Mutating a minibinder against a four-helix bundle protein

A glutamate stood out in the middle of the binding site, a charged side chain on a helix otherwise rich in nonpolar residues. It belonged to the target, a four-helix bundle protein, and facing it was a 92-residue minibinder. Every structure and every effect on binding described here came from a predictive model's assessment of the interface, and none was measured.

Target sequence: MPFPFEKLDVYHRALSLVDEANKLSLTLKNNVPFSMLDQMNRAALSVPLNISEGCGRWGAKDHIHFFRISRGLVFELVPLIQILQKGGFINSITYQKIYGDLQAIAQMFTGLINSLERKLPVHAT

Starting binder sequence: SDSQRKAFLKLLELFLKLMRKRRKALRKSADDDDDASFKELSSSFAAITELFSKLADAVLDGAIDEAKIDKYAERFMNSPRYKAFDDADDDD

Predicted complex (target, then binder):
């Protein structure tokens, strides 16, 4: 029996993002200190973890807060990969792939947040 | 160059530190159900992104080095815009 968050396309996209971050870290391990790679991986991992935590709480407001946290984490990854690309640590193809994935995930979060806000009985207006 | 590479690594380090503090502050405001703080922290991110993009371009152009990055980042983090992040201070 699947957990509720497993039904969300954005959750599976977030898991794919974590896999992309892990693969990127392997390519960077000789060029970027491990402590920074660890922090990058933790930032990516926080995205699906906040999705699952929001789904484990009562009420639409808690879901909205954790989806906003997850979307904010996705936003944080954008300048991270821009710094890496400008510094020559990743190529344009890798950058464009990850950037597109981040953009798609952020749009999915926005749609979910807007949908939940419309269902709030007091604060949706 | 090796100097540019060190500058980019410093920039990356500072960005990761700032974002870790921001994540903790966002989580605290969500846990405390503090919508005003949450929205303020969320809305400041565009300015952070723009700053770090400009710093990266300046490193590429050779206009700043590792030492100047420390100075600019420290000044920015002490600005009123980002003082709220200090409430989520971590142990090193």
């Amino acid at each position: 029996m699947p957990f509720p968050f497993e039904k969300l396309d954005v959750y599976h996209r977030a898991l794919s993002l974590v896999d992309e971050a892990n693969k990127l870290s392997l390519t960077l391990k000789n060029n970027v200190p491990f402590s920074m790679l660890d922090q990058m991986n933790r930032a990516a991992l926080s995205v699906p973890l906040n999705i699952s935590e929001g789904c484990g709480r009562w009420g639409a407001k808690d879901h909205i807060h954790f989806f906003r946290i997850s979307r904010g984490l996705v936003f944080e990854l954008v300048p991270l990969i821009q710094i890496l690309q400008k510094g020559g640590f990743i190529n344009s193809i890798t950058y464009q792939k990850i950037y597109g994935d981040l953009q798609a995930i952020a749009q999915m979060f926005t749609g979910l947040i807007n949908s939940l806000e419309r269902k709030l009985p007091v604060h949706a207006t | 160059s090796d100097s540019q590479r060190k500058a980019f690594l410093k920039l990356l380090e500072l960005f990761l530190k700032l974002m870790r503090k921001r994540r903790k502050a966002l989580r605290k405001s969500a846990d405390d159900d503090d919508d005003a703080s949450f929205k303020e922290l969320s809305s400041s991110f565009a300015a952070i992104t723009e700053l770090f993009s400009k710093l990266a371009d300046a490193v590429l152009d050779g206009a700043i080095d590792e030492a100047k990055i420390d100075k600019y980042a420290e000044r920015f983090m002490n600005s009123p815009r980002y003082k709220a992040f200090d409430d989520a201070d971590d142990d090193d």

In the starting model, the binder's first helix ran from the target's Asn31 and Phe89, past Met36, Leu80 and the central glutamate, Glu76, to His65. Its second helix lay beside target residues from Arg68 to Lys86. Each trial mutated the binder and was compared with the running best, initially this starting design.

Trial 1. F15Y and M19E, both in the first helix, together left the ranking about where it was. Binder Phe15 had rested against target Glu76, Pro79 and Leu80. Tyrosine kept these contacts, reached Ile83 and hydrogen-bonded to the Glu76 backbone. Binder Met19 had also touched Glu76, so its replacement brought two negative charges together. A gain at one position may have cancelled a loss at the other, and neither mutation was kept.

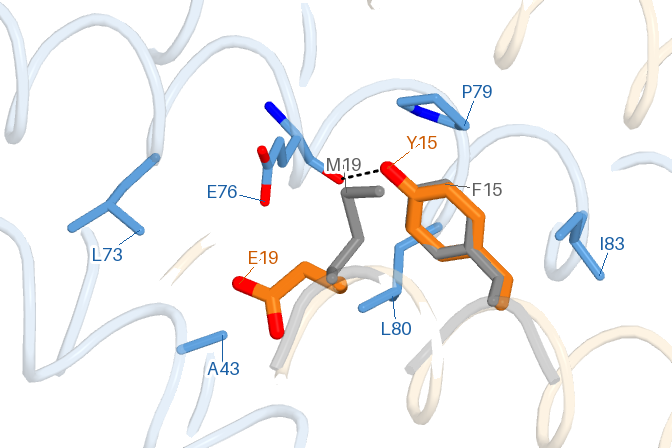
F15Y and M19E near target Glu76, Pro79, Leu80 and Ile83, with old side chains in gray, new ones in orange and target residues in blue. Only one of the repeated predictions is pictured each time, with dashes for its possible hydrogen bonds; only those that persist from model to model count as bonds in the text.

Trial 2. Combining L16F in the first helix with D35Y in the second was expected to reduce affinity sharply. Binder Leu16 had nestled among target Met36, Gln39, Met40 and Leu80. Phenylalanine lost Met36, and neighboring binder residues lost contact with Ile83, Leu80 and Glu76, as though the ring had nudged the helix out of place. Binder Tyr35 leaned on target Arg68 but gave up the aspartate's salt bridge to Lys61 and hydrogen bond to His65. Either mutation could have been responsible, and both were dropped.

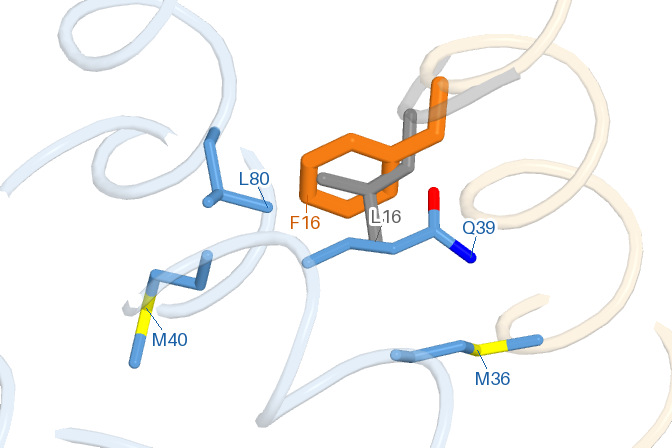
L16F among target Met36, Gln39, Met40 and Leu80.

Trial 3. With F8Y in the first helix and L60Y in the second, the design ranked worse. Binder Tyr8 retained the phenylalanine's contacts with target Lys86 and Gly87 and added a hydrogen bond to the Lys86 backbone. Tyr60, however, only grazed the Lys86 that leucine had lain against, and binder Arg5 lost a hydrogen bond to target Asn31. The pair was discarded, a reminder that a new hydrogen bond need not improve an interface overall.

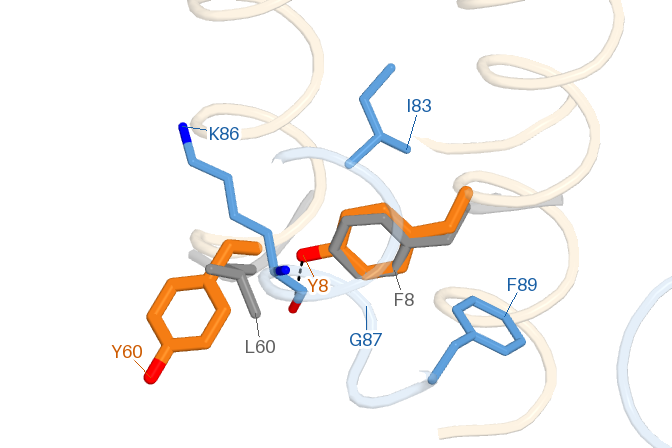
F8Y and L60Y with target Ile83, Lys86, Gly87 and Phe89.

Trial 4. The first-helix mutations E13Q and K17Y made little difference to predicted affinity. Binder Gln13 lay against target Met36 just as glutamate had, suggesting that this contact did not need a charge. Binder Lys17 had only brushed target Gln39, and tyrosine found no lasting partner. A few contacts elsewhere faded, and the running best stayed the same.

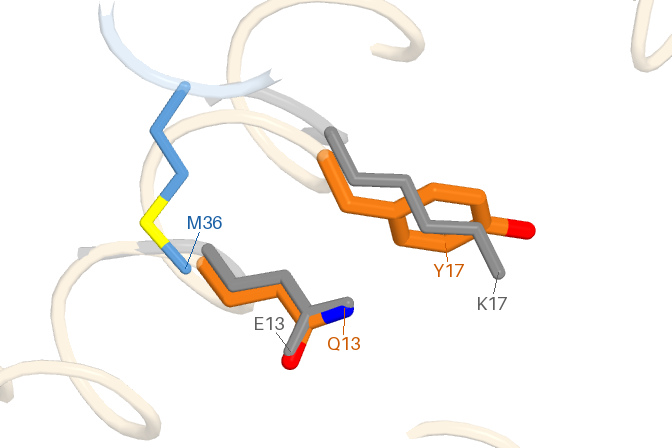
E13Q and K17Y, shown with target Met36.

Trial 5. E13T on its own ranked far worse and was set aside. Threonine scarcely reached target Met36, while binder Leu16 lost target Met40 and Arg5 lost a hydrogen bond to Asn31. Threonine branches right next to the backbone, which may have made it an awkward fit in this part of the first helix. Still, these modest contact changes did not fully explain so large a drop.

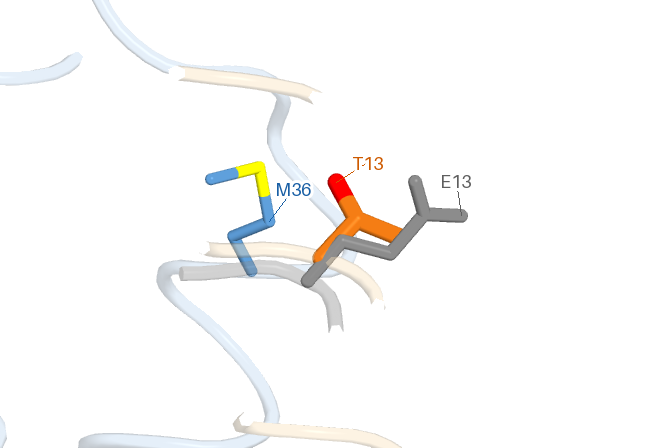
E13T beside target Met36.

Trial 6. Pairing E13K with R22Q, again in the first helix, was expected to reduce affinity greatly. The model could no longer place the binder reliably, so there were no new contacts to interpret. Binder Glu13 had touched target Met36, and Arg22 had formed a salt bridge with target Glu76. Removing that bridge was a plausible cause, but so was reversing the charge at position 13. Neither mutation went forward.

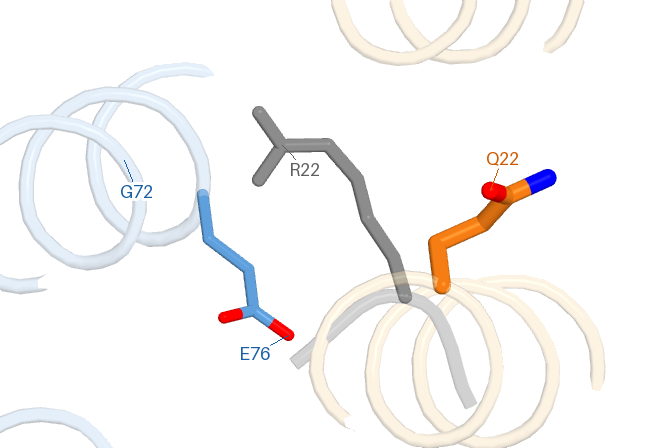
R22Q near target Gly72 and Glu76.

Trial 7. F15Y, this time alone, was expected to enhance affinity. Tyrosine again preserved the ring's contacts with target Glu76, Pro79 and Leu80, extended to Ile83 and hydrogen-bonded to the Glu76 backbone. An aromatic ring with a polar tip seemed well suited to this partly greasy, partly polar spot, even though binder Arg5 lost its hold on target Asn31. The result also implied that M19E had offset the benefit in trial 1, probably through charge repulsion. This design became the running best.

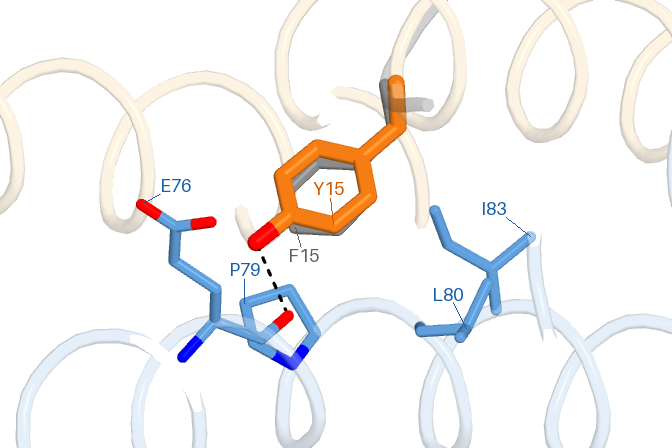
F15Y against target Glu76, Pro79, Leu80 and Ile83.

Trial 8. The ranking hardly moved with T49G, in the second helix. Binder Thr49 had sat against target Pro79, a contact that glycine, having no side chain, almost entirely lost. Meanwhile binder Ser53 gained hydrogen bonds to target Lys86, and Arg5 regained one to the Asn31 backbone. The threonine contact was apparently dispensable or compensated for. The mutation was not retained.

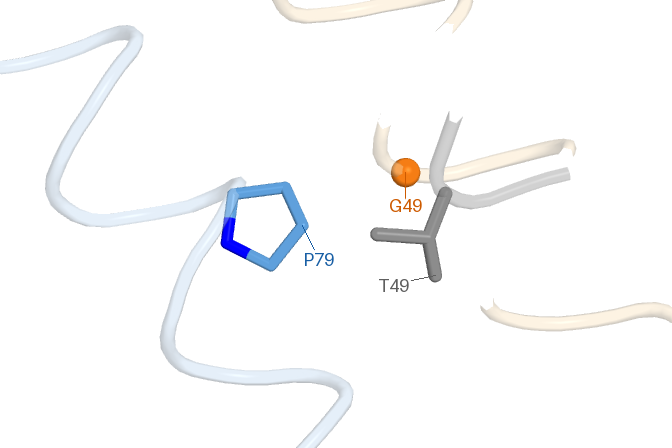
T49G next to target Pro79.

Trial 9. R23M in the first helix, with D33G in the connecting loop, ranked better. In the running best, binder Arg23 had lain against target Ala43 and Leu73, both nonpolar. Methionine, similarly flexible but uncharged, contacted Leu73 and Glu76 and plausibly suited those surroundings better. Binder Tyr15 gained a further hydrogen bond to Glu76, and Met19 reached Ala43, although Asp31 lost its salt bridge to target Arg57. Position 33 had no persistent target contact just before or after the change, but glycine could have relaxed the loop, so the credit could not be divided. Both mutations were carried forward.

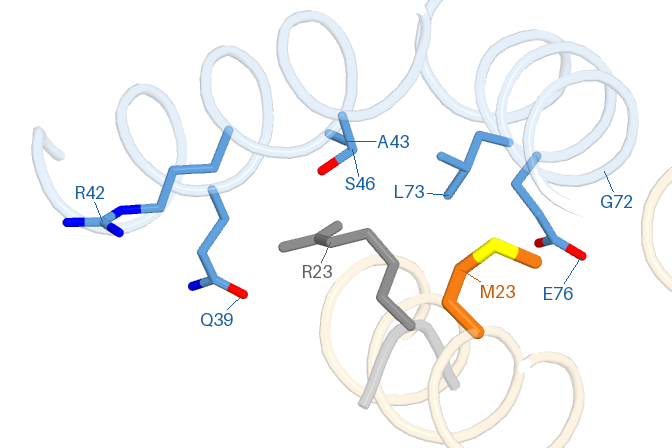
R23M with target Ala43, Gly72, Leu73 and Glu76 among the surrounding residues.

Trial 10. A steep reduction in affinity was predicted for L16H. Histidine hydrogen-bonded to the backbone of target Met36 and still touched Met36 and Gln39, but it lost the leucine's contacts with Met40 and Leu80. Farther along the first helix, binder Met19 slipped away from target Ala43. A polar ring probably could not replace an aliphatic side chain in this hydrophobic hollow, a reading consistent with the other ring tried here in trial 2. Leu16 stayed.

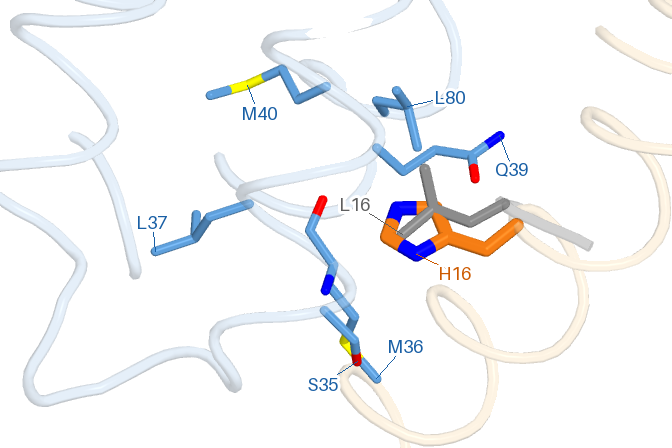
L16H among target Met36, Gln39, Met40 and Leu80.

Trial 11. Introducing L11W into the first helix made the design rank much worse. Tryptophan touched target Ile83, as leucine had, and binder Phe8 and Ala56 now met Ile83 too. However, Phe8 lost target Lys86, Tyr15 lost a hydrogen bond to Glu76, and Met19 lost Ala43. The bulky indole seemed to have been accommodated at the expense of contacts along the helix. It was not adopted.

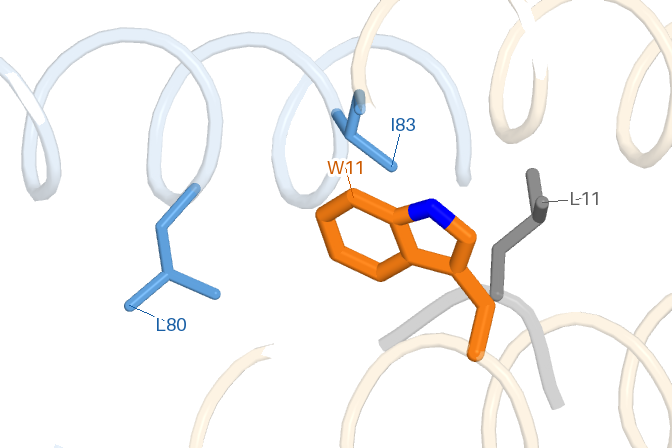
L11W near target Leu80 and Ile83.

Trial 12. A30L, near the end of the first helix, ranked about level with the running best. Leucine kept the alanine's backbone hydrogen bond to target His65 and its contacts with His65 and Ile69, and also reached Arg68. There appeared to be room at this edge of the site but little reward for filling it, so alanine remained.

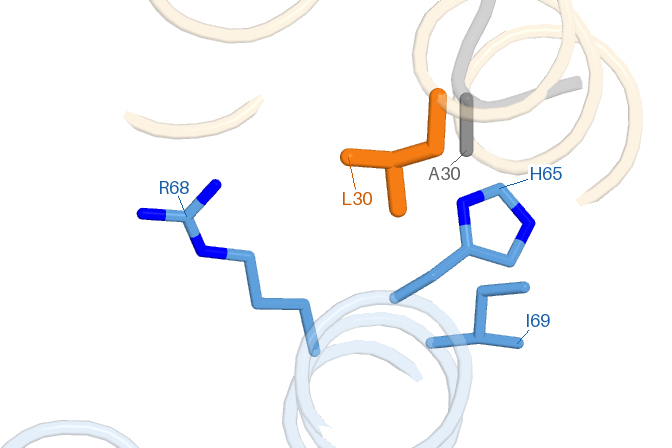
A30L beside target His65, Arg68 and Ile69.

Trial 13. Predicted affinity was essentially unchanged by E13D, which was not kept. Aspartate maintained the contact with target Met36 despite being shorter than glutamate. Since glutamine had also been tolerated, neither length nor charge alone readily explained the result with threonine. What the tolerated residues shared was contact with Met36 and no branch next to the backbone.

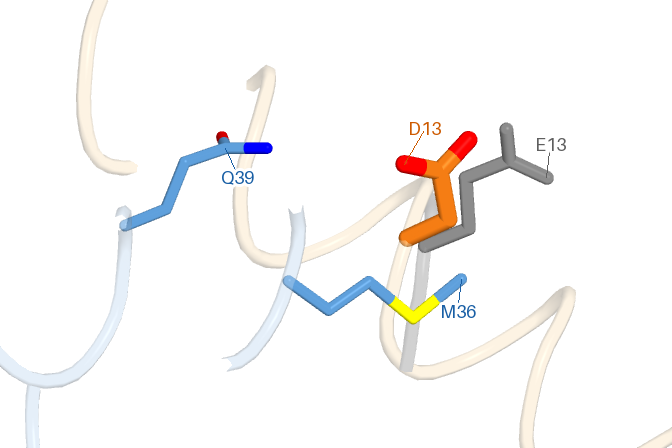
E13D near target Met36 and Gln39.

Trial 14. Together, F38M and F45Q in the second helix were expected to enhance affinity. Binder Phe38 had rested on target Arg68 and Ile69, whereas methionine only skimmed Arg68. Binder Phe45 had touched target Phe75 and Val78, and glutamine stayed against Phe75 while hydrogen-bonding to its backbone. In the first helix, Met23 gained target Ala43, Leu26 gained Gly72 and Arg5 hydrogen-bonded to Asn31, though Tyr15 lost some packing against Glu76 and Leu16 lost Met40. Exchanging rigid rings for flexible side chains may have let the binder settle differently. Both mutations entered the running best, their separate contributions unknown.

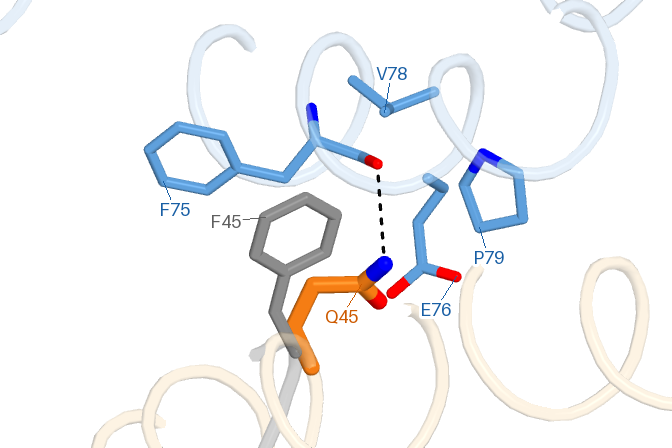
F45Q with target Phe75, Glu76, Val78 and Pro79.

Trial 15. The design carrying S42E, also in the second helix, ranked better and became the running best. Binder Ser42 had made no regular contact with the target, but the longer, negatively charged glutamate formed a salt bridge with target Arg68. Binder Asp35 paired with the same arginine, and Tyr15 recovered its packing against Glu76, while a few nonpolar contacts were lost. Matching the charge of Arg68 was the likeliest source of the gain.

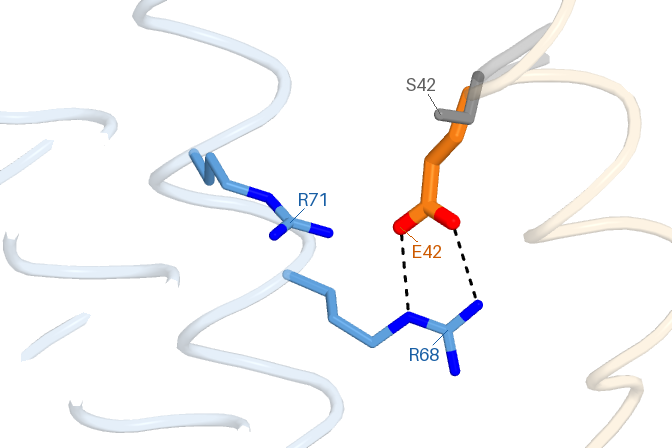
S42E near target Arg68 and Arg71.

Trial 16. F8M left the ranking much as it was. Near the start of the first helix, methionine kept the phenylalanine's contacts with target Gly87 and Phe89 and traded Lys86 for Ile83. Binder Leu12 also gained Ile83, while Ser53 lost its hydrogen bonds to Lys86. This patch seemed to accept either nonpolar side chain, and Phe8 was left in place.

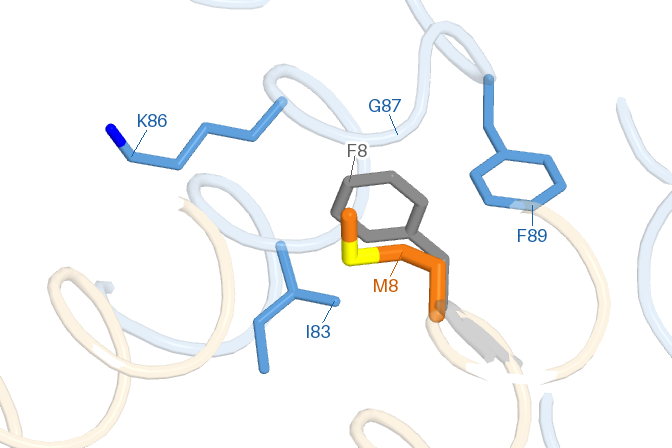
F8M among target Ile83, Lys86, Gly87 and Phe89.

The best design overall was the one from trial 15, carrying F15Y, R23M, D33G, F38M, S42E and F45Q. It ranked far better than the starting design, and its interface was predicted with confidence.

Final binder sequence: SDSQRKAFLKLLELYLKLMRKRMKALRKSADDGDDASMKELESSQAAITELFSKLADAVLDGAIDEAKIDKYAERFMNSPRYKAFDDADDDD

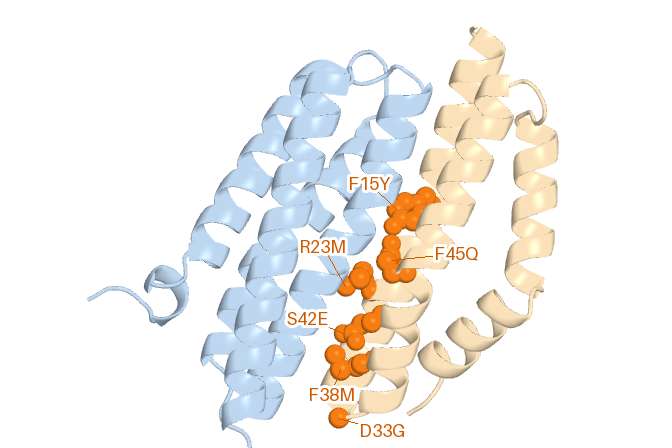
The final complex, with the target in pale blue, the binder in pale orange and side chains that differ from the start as orange spheres.

For this target, the predictions favored a largely nonpolar face on the binder's first helix. That meant leucine at position 11 against target Ile83, leucines at 12 and 16 around Met36, and phenylalanine or methionine at 8 near Phe89. Around target Glu76, they favored tyrosine at 15 for both packing and hydrogen bonding, in a design that retained Met19 and the Arg22 salt bridge. On the second helix, they favored glutamate at 42 opposite target Arg68. Methionine at 23 with glycine at 33, and methionine at 38 with glutamine at 45, were supported only as pairs.

The predictions argued against tryptophan at binder position 11, histidine at 16 and threonine at 13. Less directly, they discouraged an acid at 19 beside target Glu76. Phenylalanine at 16, tyrosine at 35 or 60, lysine at 13 and glutamine at 22 were suspect too, though each was tested only alongside another mutation. Throughout, an added hydrogen bond or a larger side chain was no guarantee of a better ranking when established contacts were lost in the exchange.